The nanobody studied here covered a mixed surface on tRNA 2-thiouridine synthesizing protein B from Glaciecola: a stretch of exposed β-strands, flanked by loops rich in acidic residues and histidines, with a helix along one side. All structures and binding outcomes below are computational estimates, and none was measured.

Target sequence: MLIVFLGSEYQSIPSILPKVEIDKPHAVIIAQHGVYQLNNILQELDDRHDIVIHALKRDLQAAGLLANFAEHDRVNIIDFEEFVRLSTQHSPCITLQ

Starting nanobody: EVQLQASGGGLVQAGGSLRLSCAASGSISHIYGMAWYRQSPGKERELVAKSIGSATKYADSVKGRFTISNDAAKNTVDLQMNSLKPEDTAVYYCNAEGYFRGRPPTEPAEVWGQGTQVTVSS

Folding the sequences together gives this model.
Amino acid sequence: MLIVFLGSEYQSIPSILPKVEIDKPHAVIIAQHGVYQLNNILQELDDRHDIVIHALKRDLQAAGLLANFAEHDRVNIIDFEEFVRLSTQHSPCITLQ
Amino acid sequence: EVQLQASGGGLVQAGGSLRLSCAASGSISHIYGMAWYRQSPGKERELVAKSIGSATKYADSVKGRFTISNDAAKNTVDLQMNSLKPEDTAVYYCNAEGYFRGRPPTEPAEVWGQGTQVTVSS
Repeated sequence: MLIVFLGSEYQSIPSILPKVEIDKPHAVIIAQHGVYQLNNILQELDDRHDIVIHALKRDLQAAGLLANFAEHDRVNIIDFEEFVRLSTQHSPCITLQ
Repeated sequence: EVQLQASGGGLVQAGGSLRLSCAASGSISHIYGMAWYRQSPGKERELVAKSIGSATKYADSVKGRFTISNDAAKNTVDLQMNSLKPEDTAVYYCNAEGYFRGRPPTEPAEVWGQGTQVTVSS
């Protein structure tokens, strides 16, 4: 499963998370205003190691947060091309505004 | 580079127990899955146990006797092997799936340990 978190409305990611799947991980992409929630999301997902966390570089830069997460082990910083590739690699895809 | 180091193998009598441990080190971003495989002489490598998050999967031949556990904070996976049989004799390999530094962030990779010998005598 892929979750795209835009952060314009508050929603708990755990409330909609799929169960752990043995065959492959799930993914979350943090974009737009969602970058301001990234620390909270990391805490909420601390025990869900089956969920891979990505954050859009441009949105981190625009928020002034890129340096805060550039070396974080849990966060994969991606560009738009990588975002599009991830959207083709996972199903279903759910967007949280 | 990422390396897996397995330990805990050895010689044990049938009915005995061993605990294998595997630790990942190096340029790791996030490991989401770890597993144990084994290979006996003249046979293909087979899955023994797999862990992704809280989910686990076991080969039918080891269910109820082996337990996989992981510690994601330390990037380690253990295999507790109880009620060992001569047919469990093999080289045991640990395996990790994840995202590693210096690789594309959308492309997970798989890495293998060197293996550890387990010998179960009758």

Residues are numbered sequentially along each chain, not by an antibody scheme. At the start, CDR1 lay against target His49 and the Asp73 loop, CDR2 gathered around target Ile22, and CDR3 reached from target Val52 to the helix carrying Glu82. Each variant was built on, and compared with, the best design so far, called the working design.

## Variant 1

Ile52Leu, Ser54Gly and Lys57Glu in CDR2, with Thr106Val in CDR3, ranked better and became the working design. Leu52 kept the packing on target Ile22 and Asp50 and also reached Lys24, while binder Tyr99 gained target Asn76. These additions may have outweighed placing Glu57 near the like charge of target Asp23 and losing position 106's contact with target Leu86. Gly54 made no lasting contact.

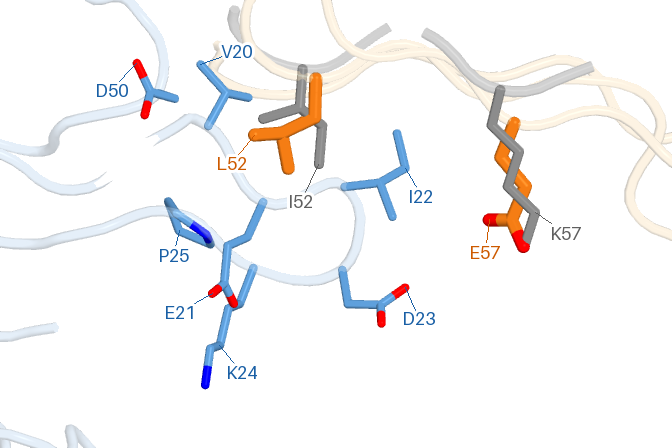
Ile52Leu and Lys57Glu near target Ile22, Asp23, Lys24 and Asp50, with old side chains gray, new ones orange and target residues blue. Dashes in these pictures mark polar contacts in a single prediction; only those that persist from model to model count as bonds in the text.

## Variant 2

With Lys50Val, Leu52Tyr and Gly53Val in CDR2 and Arg101Tyr in CDR3, predicted affinity fell sharply. No reliable pose emerged. Lys50 had hydrogen-bonded to the backbone of target Ile22, and Arg101 had formed salt bridges with target Glu71 and Asp73. Neither replacement carries a charge to complement these acidic loops.

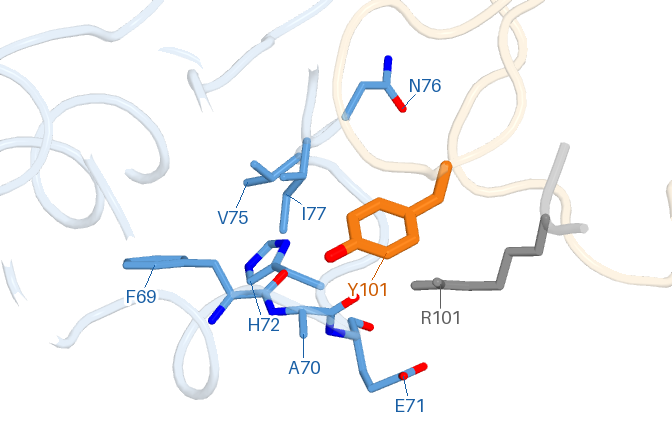
Arg101Tyr near target Glu71 and His72, with the variant laid onto the earlier pose.

## Variant 3

Tyr32Ile in CDR1 and Tyr99Leu in CDR3 ranked far worse. The model could not place this binder with confidence. Both tyrosines had rested on target Val52, with Tyr32 also covering Pro25 and Tyr99 reaching His54 and Asn76. Shorter aliphatic side chains probably could not span the same surface.

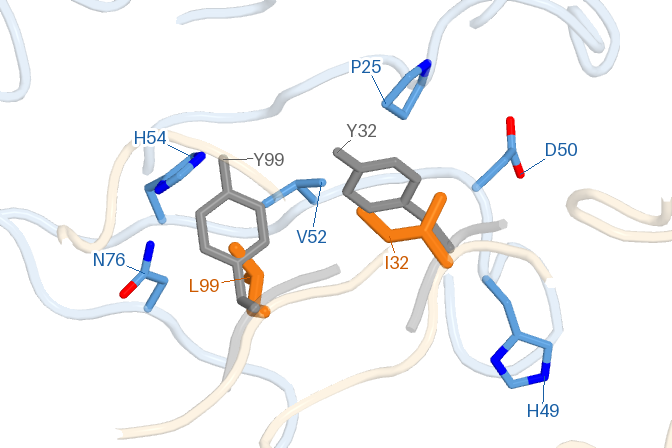
Tyr32Ile and Tyr99Leu near target Pro25, Val52, His54 and Asn76.

## Variant 4

Tyr32Lys, Lys50Tyr, Arg101Ser and Val106Pro, spread over all three CDRs, brought a steep fall in predicted affinity. The pose became uncertain. Lysine would put a charge on the nonpolar target Pro25 and Val52, serine could not keep Arg101's salt bridges, and proline would constrain the backbone beside target Glu82.

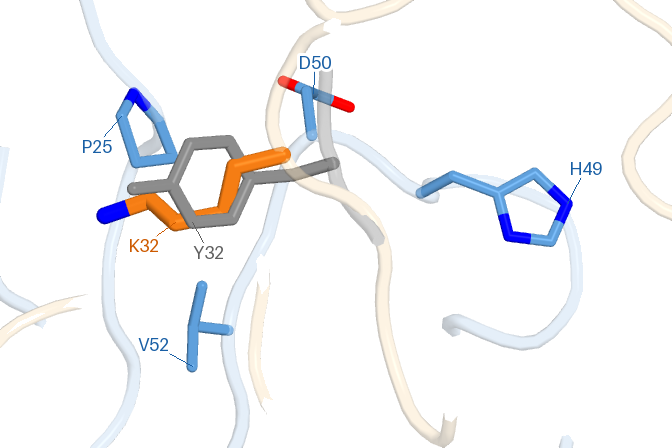
Tyr32Lys near target Pro25 and Val52, with the variant laid onto the earlier pose.

## Variant 5

Ile28Leu in CDR1, combined with Ser51Arg, Leu52Phe and Gly53Asp in CDR2, ranked far worse. No dependable complex was modelled. Of the original residues only Leu52 had packed appreciably. Gly53 had grazed target Asp50, so an aspartate there may have been repelled, and the larger neighbours may have crowded the loop.

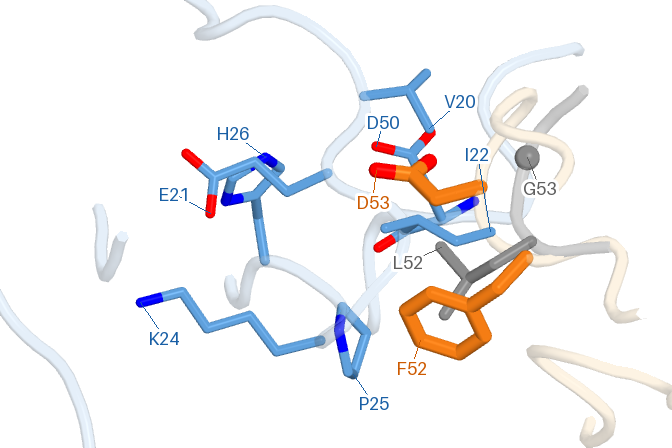
Leu52Phe and Gly53Asp near target Ile22, Lys24 and Asp50, with the variant laid onto the earlier pose.

## Variant 6

Predicted affinity dropped heavily with Ile28Leu, Ser29Ala and Tyr32Trp in CDR1 and Gly53Arg in CDR2. The binder's placement was unresolved. Alanine lacks the hydroxyl with which Ser29 could bond to the backbone of target Asp73, and tryptophan and arginine add bulk that may not fit.

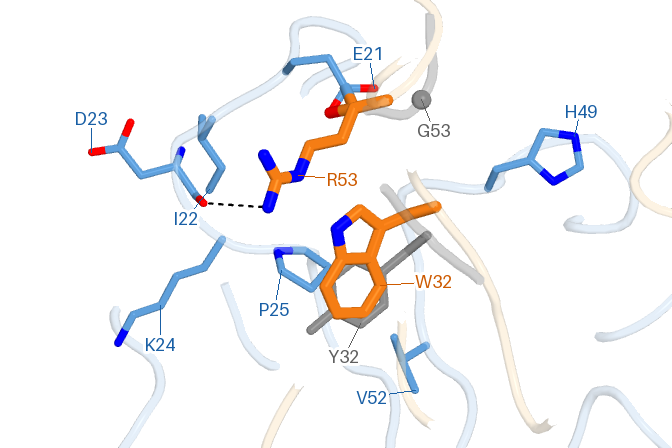
Gly53Arg and Tyr32Trp near target Ile22, Pro25 and Val52.

## Variant 7

The CDR2 pair Ser51Asp and Leu52Tyr ranked far worse. Tyr52 actually spread further than leucine, along target Glu21 to Pro25, and bonded to the Lys24 backbone, while Asp51 made no stable contact. However, binder Lys50 and Glu57 both left target Ile22. Lys50 paired with target Asp23 instead, and binder Glu97 came close to that same acid. The new contacts apparently did not repay the loosened hold on Ile22.

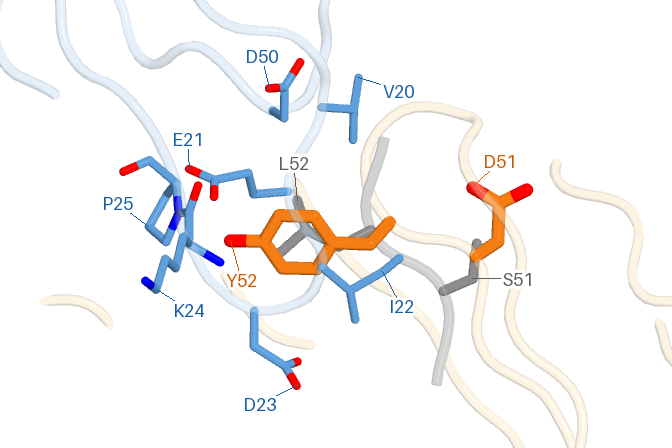
Leu52Tyr and Ser51Asp near target Glu21 to Pro25 and Asp50.

## Variant 8

Tyr32Phe in CDR1, Leu52Ile and Glu57Ser in CDR2 and Tyr99Asp in CDR3 lowered predicted affinity greatly. There was no trustworthy pose to inspect. Isoleucine had already served at 52 in the starting design, so the more obvious suspect was Asp99, a short acid replacing a ring on the hydrophobic target Val52.

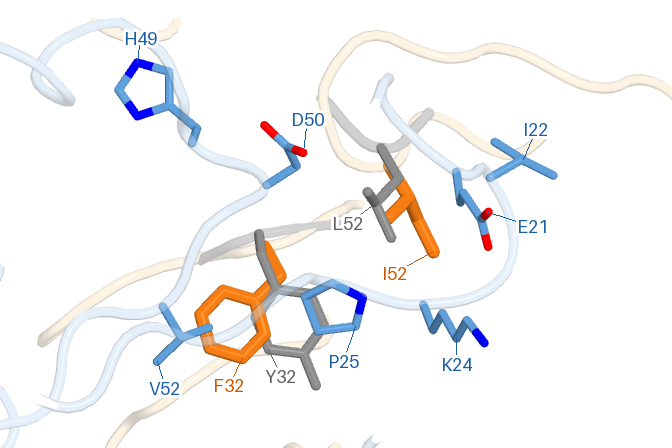
Leu52Ile and Tyr32Phe near target Ile22, Pro25 and Val52, with the variant laid onto the earlier pose.

## Variant 9

Predicted affinity rose with Ser29Leu and Gly33Ala in CDR1 and Arg103Lys and Ala109Gln in CDR3, and all were carried forward. Only position 29 steadily touched the target, trading a hydrogen bond to the Asp73 backbone for packing on Asn76. The backbone of binder Pro105 also bonded to target Asn76, while Tyr99 withdrew from it and from His54. This rearrangement may have helped, though indirect effects of the other substitutions cannot be excluded.

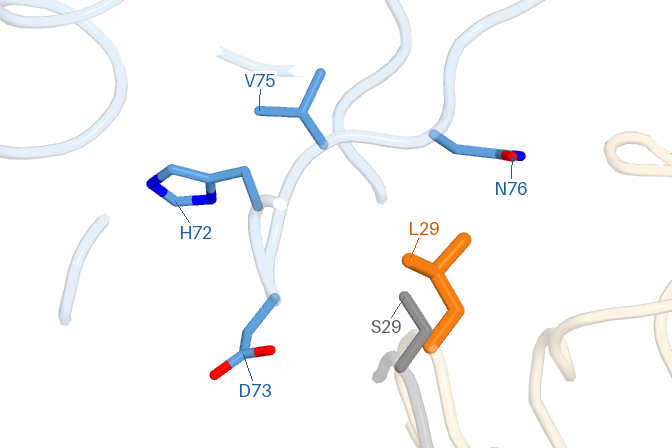
Ser29Leu near target Asp73 and Asn76.

## Variant 10

Leu29Ile and Tyr32Phe in CDR1, Ala55Gly in CDR2 and Val106Arg in CDR3 ranked far worse. Ile29 and Gly55 only brushed the target, and Phe32 kept target Pro25 but lost Val52. Val106 had lain against target Glu82, Arg85 and Leu86, its backbone bonded to Gln89, whereas Arg106 left that helix for Asn76. Binder Lys50 also released target Ile22, so the interface seems to have loosened throughout.

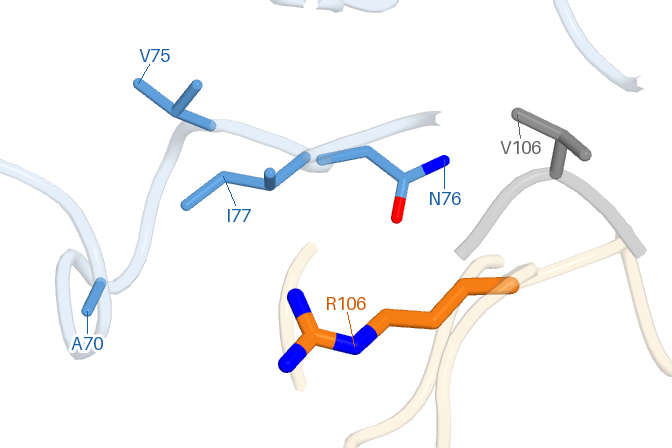
Val106Arg near target Val75 and Asn76, with the old binder laid onto the new pose.

## Variant 11

A large fall in predicted affinity followed Leu29Ile, Leu52Tyr, Gly53Lys and Tyr99Arg, which involved every CDR. The docking was unreliable. Arginine would bring a charge to target Val52, where Tyr99 had packed, and CDR2 again had to accommodate extra bulk near target Ile22 and Asp50.

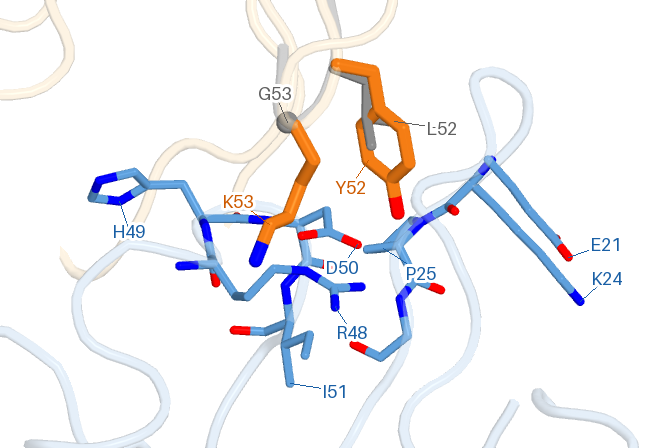
Leu52Tyr and Gly53Lys near target Lys24, Pro25 and Asp50, with the variant laid onto the earlier pose.

## Variant 12

The combination of Tyr32Phe, Ser51Tyr, Leu52Glu and Pro105Val ranked far worse. No convincing pose was found. In CDR2, Glu52 would put an acid where leucine had packed on target Ile22 and Asp50. In CDR3, valine would remove the proline ring that had rested on target Ile78 and Glu82.

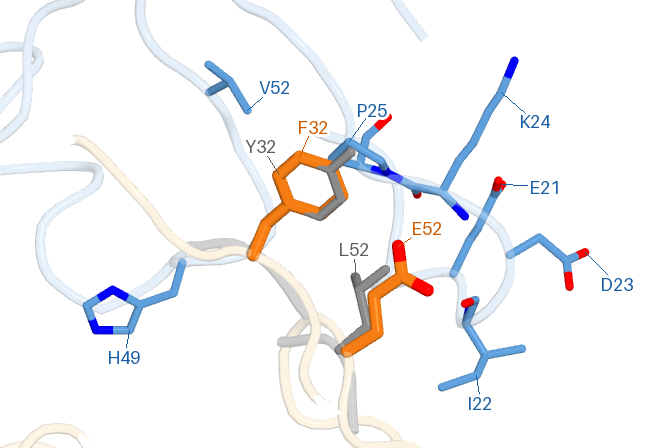
Leu52Glu and Tyr32Phe near target Ile22, Pro25 and Val52, with the variant laid onto the earlier pose.

## Variant 13

Leu52Gly in CDR2 and Pro105Leu in CDR3 sent predicted affinity far down. The binding mode was left undefined. Glycine offers no side chain to cover target Ile22, and leucine, although hydrophobic enough for target Ile78, lacks proline's backbone restraint. Either loss might have sufficed.

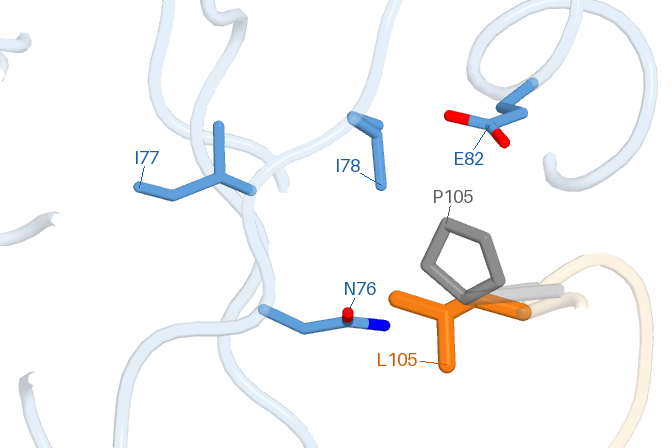
Pro105Leu near target Asn76, Ile78 and Glu82, with the variant laid onto the earlier pose.

## Variant 14

Tyr32Thr in CDR1, Gly53Lys and Glu57Leu in CDR2 and Tyr99Lys in CDR3 ranked far worse. The model settled on no clear placement. As in variant 3, both rings over target Val52 were gone, which probably outweighed anything leucine could offer against target Ile22.

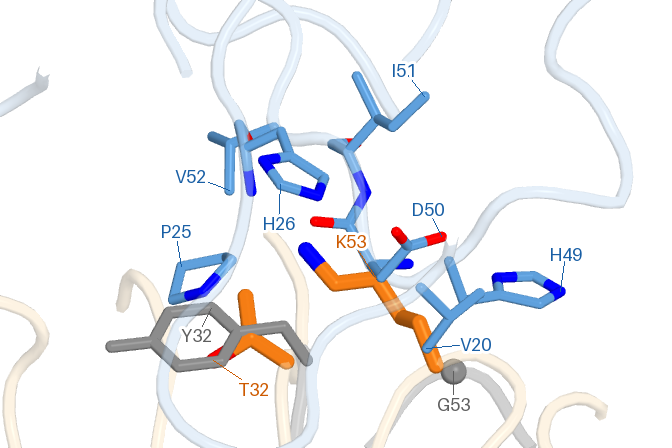
Gly53Lys and Tyr32Thr near target Pro25, Asp50 and Val52, with the variant laid onto the earlier pose.

## Variant 15

For Tyr32Phe, Lys50Arg, Leu52Tyr and Arg101Leu, predicted affinity was much lower. The pose could not be trusted. In CDR3, leucine could replace neither Arg101's salt bridge with target Asp73 nor its hydrogen bond to the His72 backbone. Arg50 kept its charge but, with Tyr52, enlarged the CDR2 face against target Ile22.

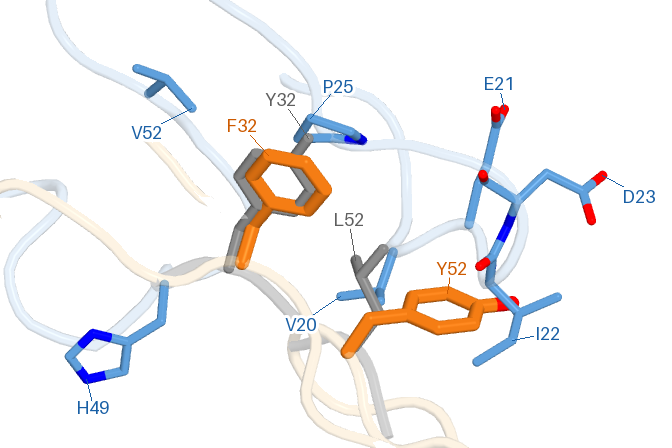
Leu52Tyr and Tyr32Phe near target Ile22, Pro25 and Val52, with the variant laid onto the earlier pose.

## Variant 16

Leu29Lys in CDR1 and Val106Thr in CDR3 ranked better, giving a new working design. Lys29 still packed on target Asn76, added Asp73, and hydrogen-bonded to the backbone of His72 and Val75. Its long chain and terminal amine plausibly suit a loop offering backbone carbonyls. The restored Thr106 held target Glu82 and Leu86 but not Arg85 or Gln89. Binder Tyr99 and Pro105 now packed on target Asn76, although Arg101 and Pro105 lost their hydrogen bonds to target His72 and Asn76, respectively.

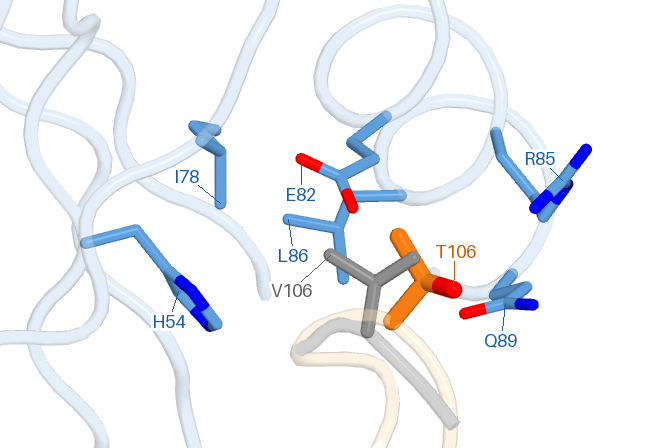
Val106Thr near target Glu82, Arg85, Leu86 and Gln89.

## Variant 17

Predicted affinity was essentially unchanged by Thr106Val and Glu107Arg in CDR3, so neither was kept. Val106 only skimmed target Glu82, and Arg107 packed on target Arg85 despite their like charges. Binder Pro105 lost its packing, while Leu52 gained target Pro25 and Tyr99 gained His54. Gains and losses may have cancelled.

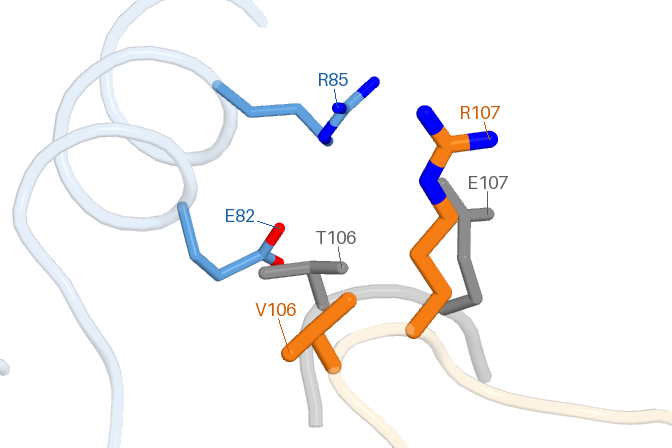
Thr106Val and Glu107Arg near target Glu82 and Arg85, with the old binder laid onto the new pose.

## Variant 18

Ile31His in CDR1 with Pro105Phe in CDR3 ranked far worse. His31 lost isoleucine's slight touch on target His49, and framework Ala72 came away from it too. Phe105 kept target Asn76 but not Ile78 or Glu82, and Thr106 lost target Leu86. Since Pro105's packing also vanished in variant 17 without penalty, that loss alone does not explain the result; loop shape or His31 may have mattered.

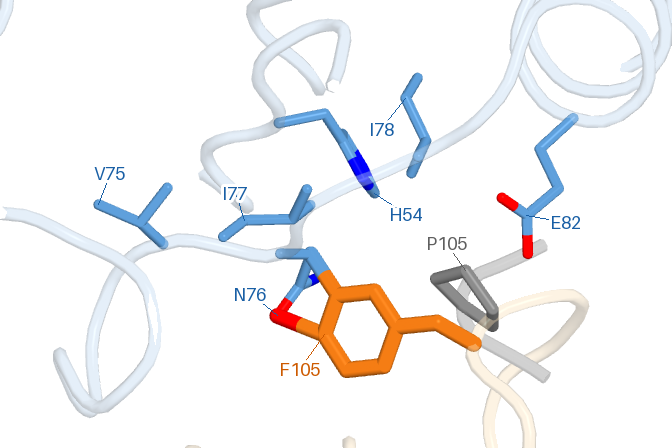
Pro105Phe near target Asn76, Ile78 and Glu82.

## The resulting design

Variant 16 was the best overall, ranking far better than the start with a confidently predicted interface. It carried Ser29Lys, Gly33Ala, Ile52Leu, Ser54Gly, Lys57Glu, Arg103Lys and Ala109Gln.

Final sequence: EVQLQASGGGLVQAGGSLRLSCAASGSIKHIYAMAWYRQSPGKERELVAKSLGGATEYADSVKGRFTISNDAAKNTVDLQMNSLKPEDTAVYYCNAEGYFRGKPPTEPQEVWGQGTQVTVSS

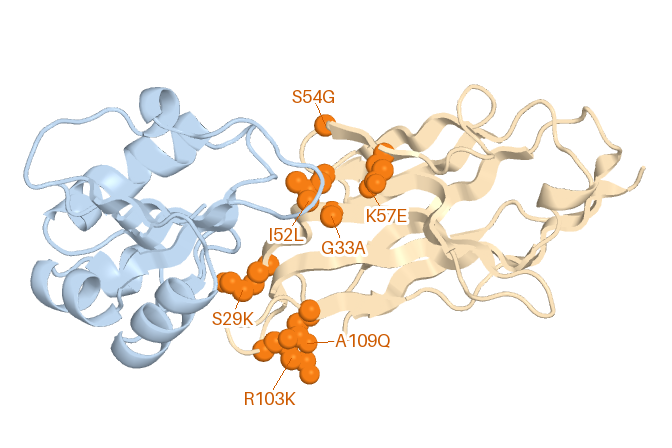
The whole final complex, with the target pale blue, the binder pale orange and side chains that differ from the start as orange spheres.

No substitution was tested alone, so each preference is an inference. The predictions favored a binder that surrounded target Ile22 with Lys50, a medium aliphatic side chain at 52 and Ala55, beside a small Gly53. They favored tyrosines at 32 and 99 over target Pro25, Val52 and Asn76, and long basic side chains, Lys29 and Arg101, at the loop around target Asp73. His30 and Ala72 lay against target His49 but were never varied. Toward the target helix, proline at 105 and a compact threonine or valine at 106 fared best.

The changes to avoid, on these predictions, were rings, an acid or glycine at 52, any side chain at 53, and replacement of Tyr32, Lys50, Tyr99, Arg101 or Pro105. Every variant with such a change ranked far worse, even when it added contacts.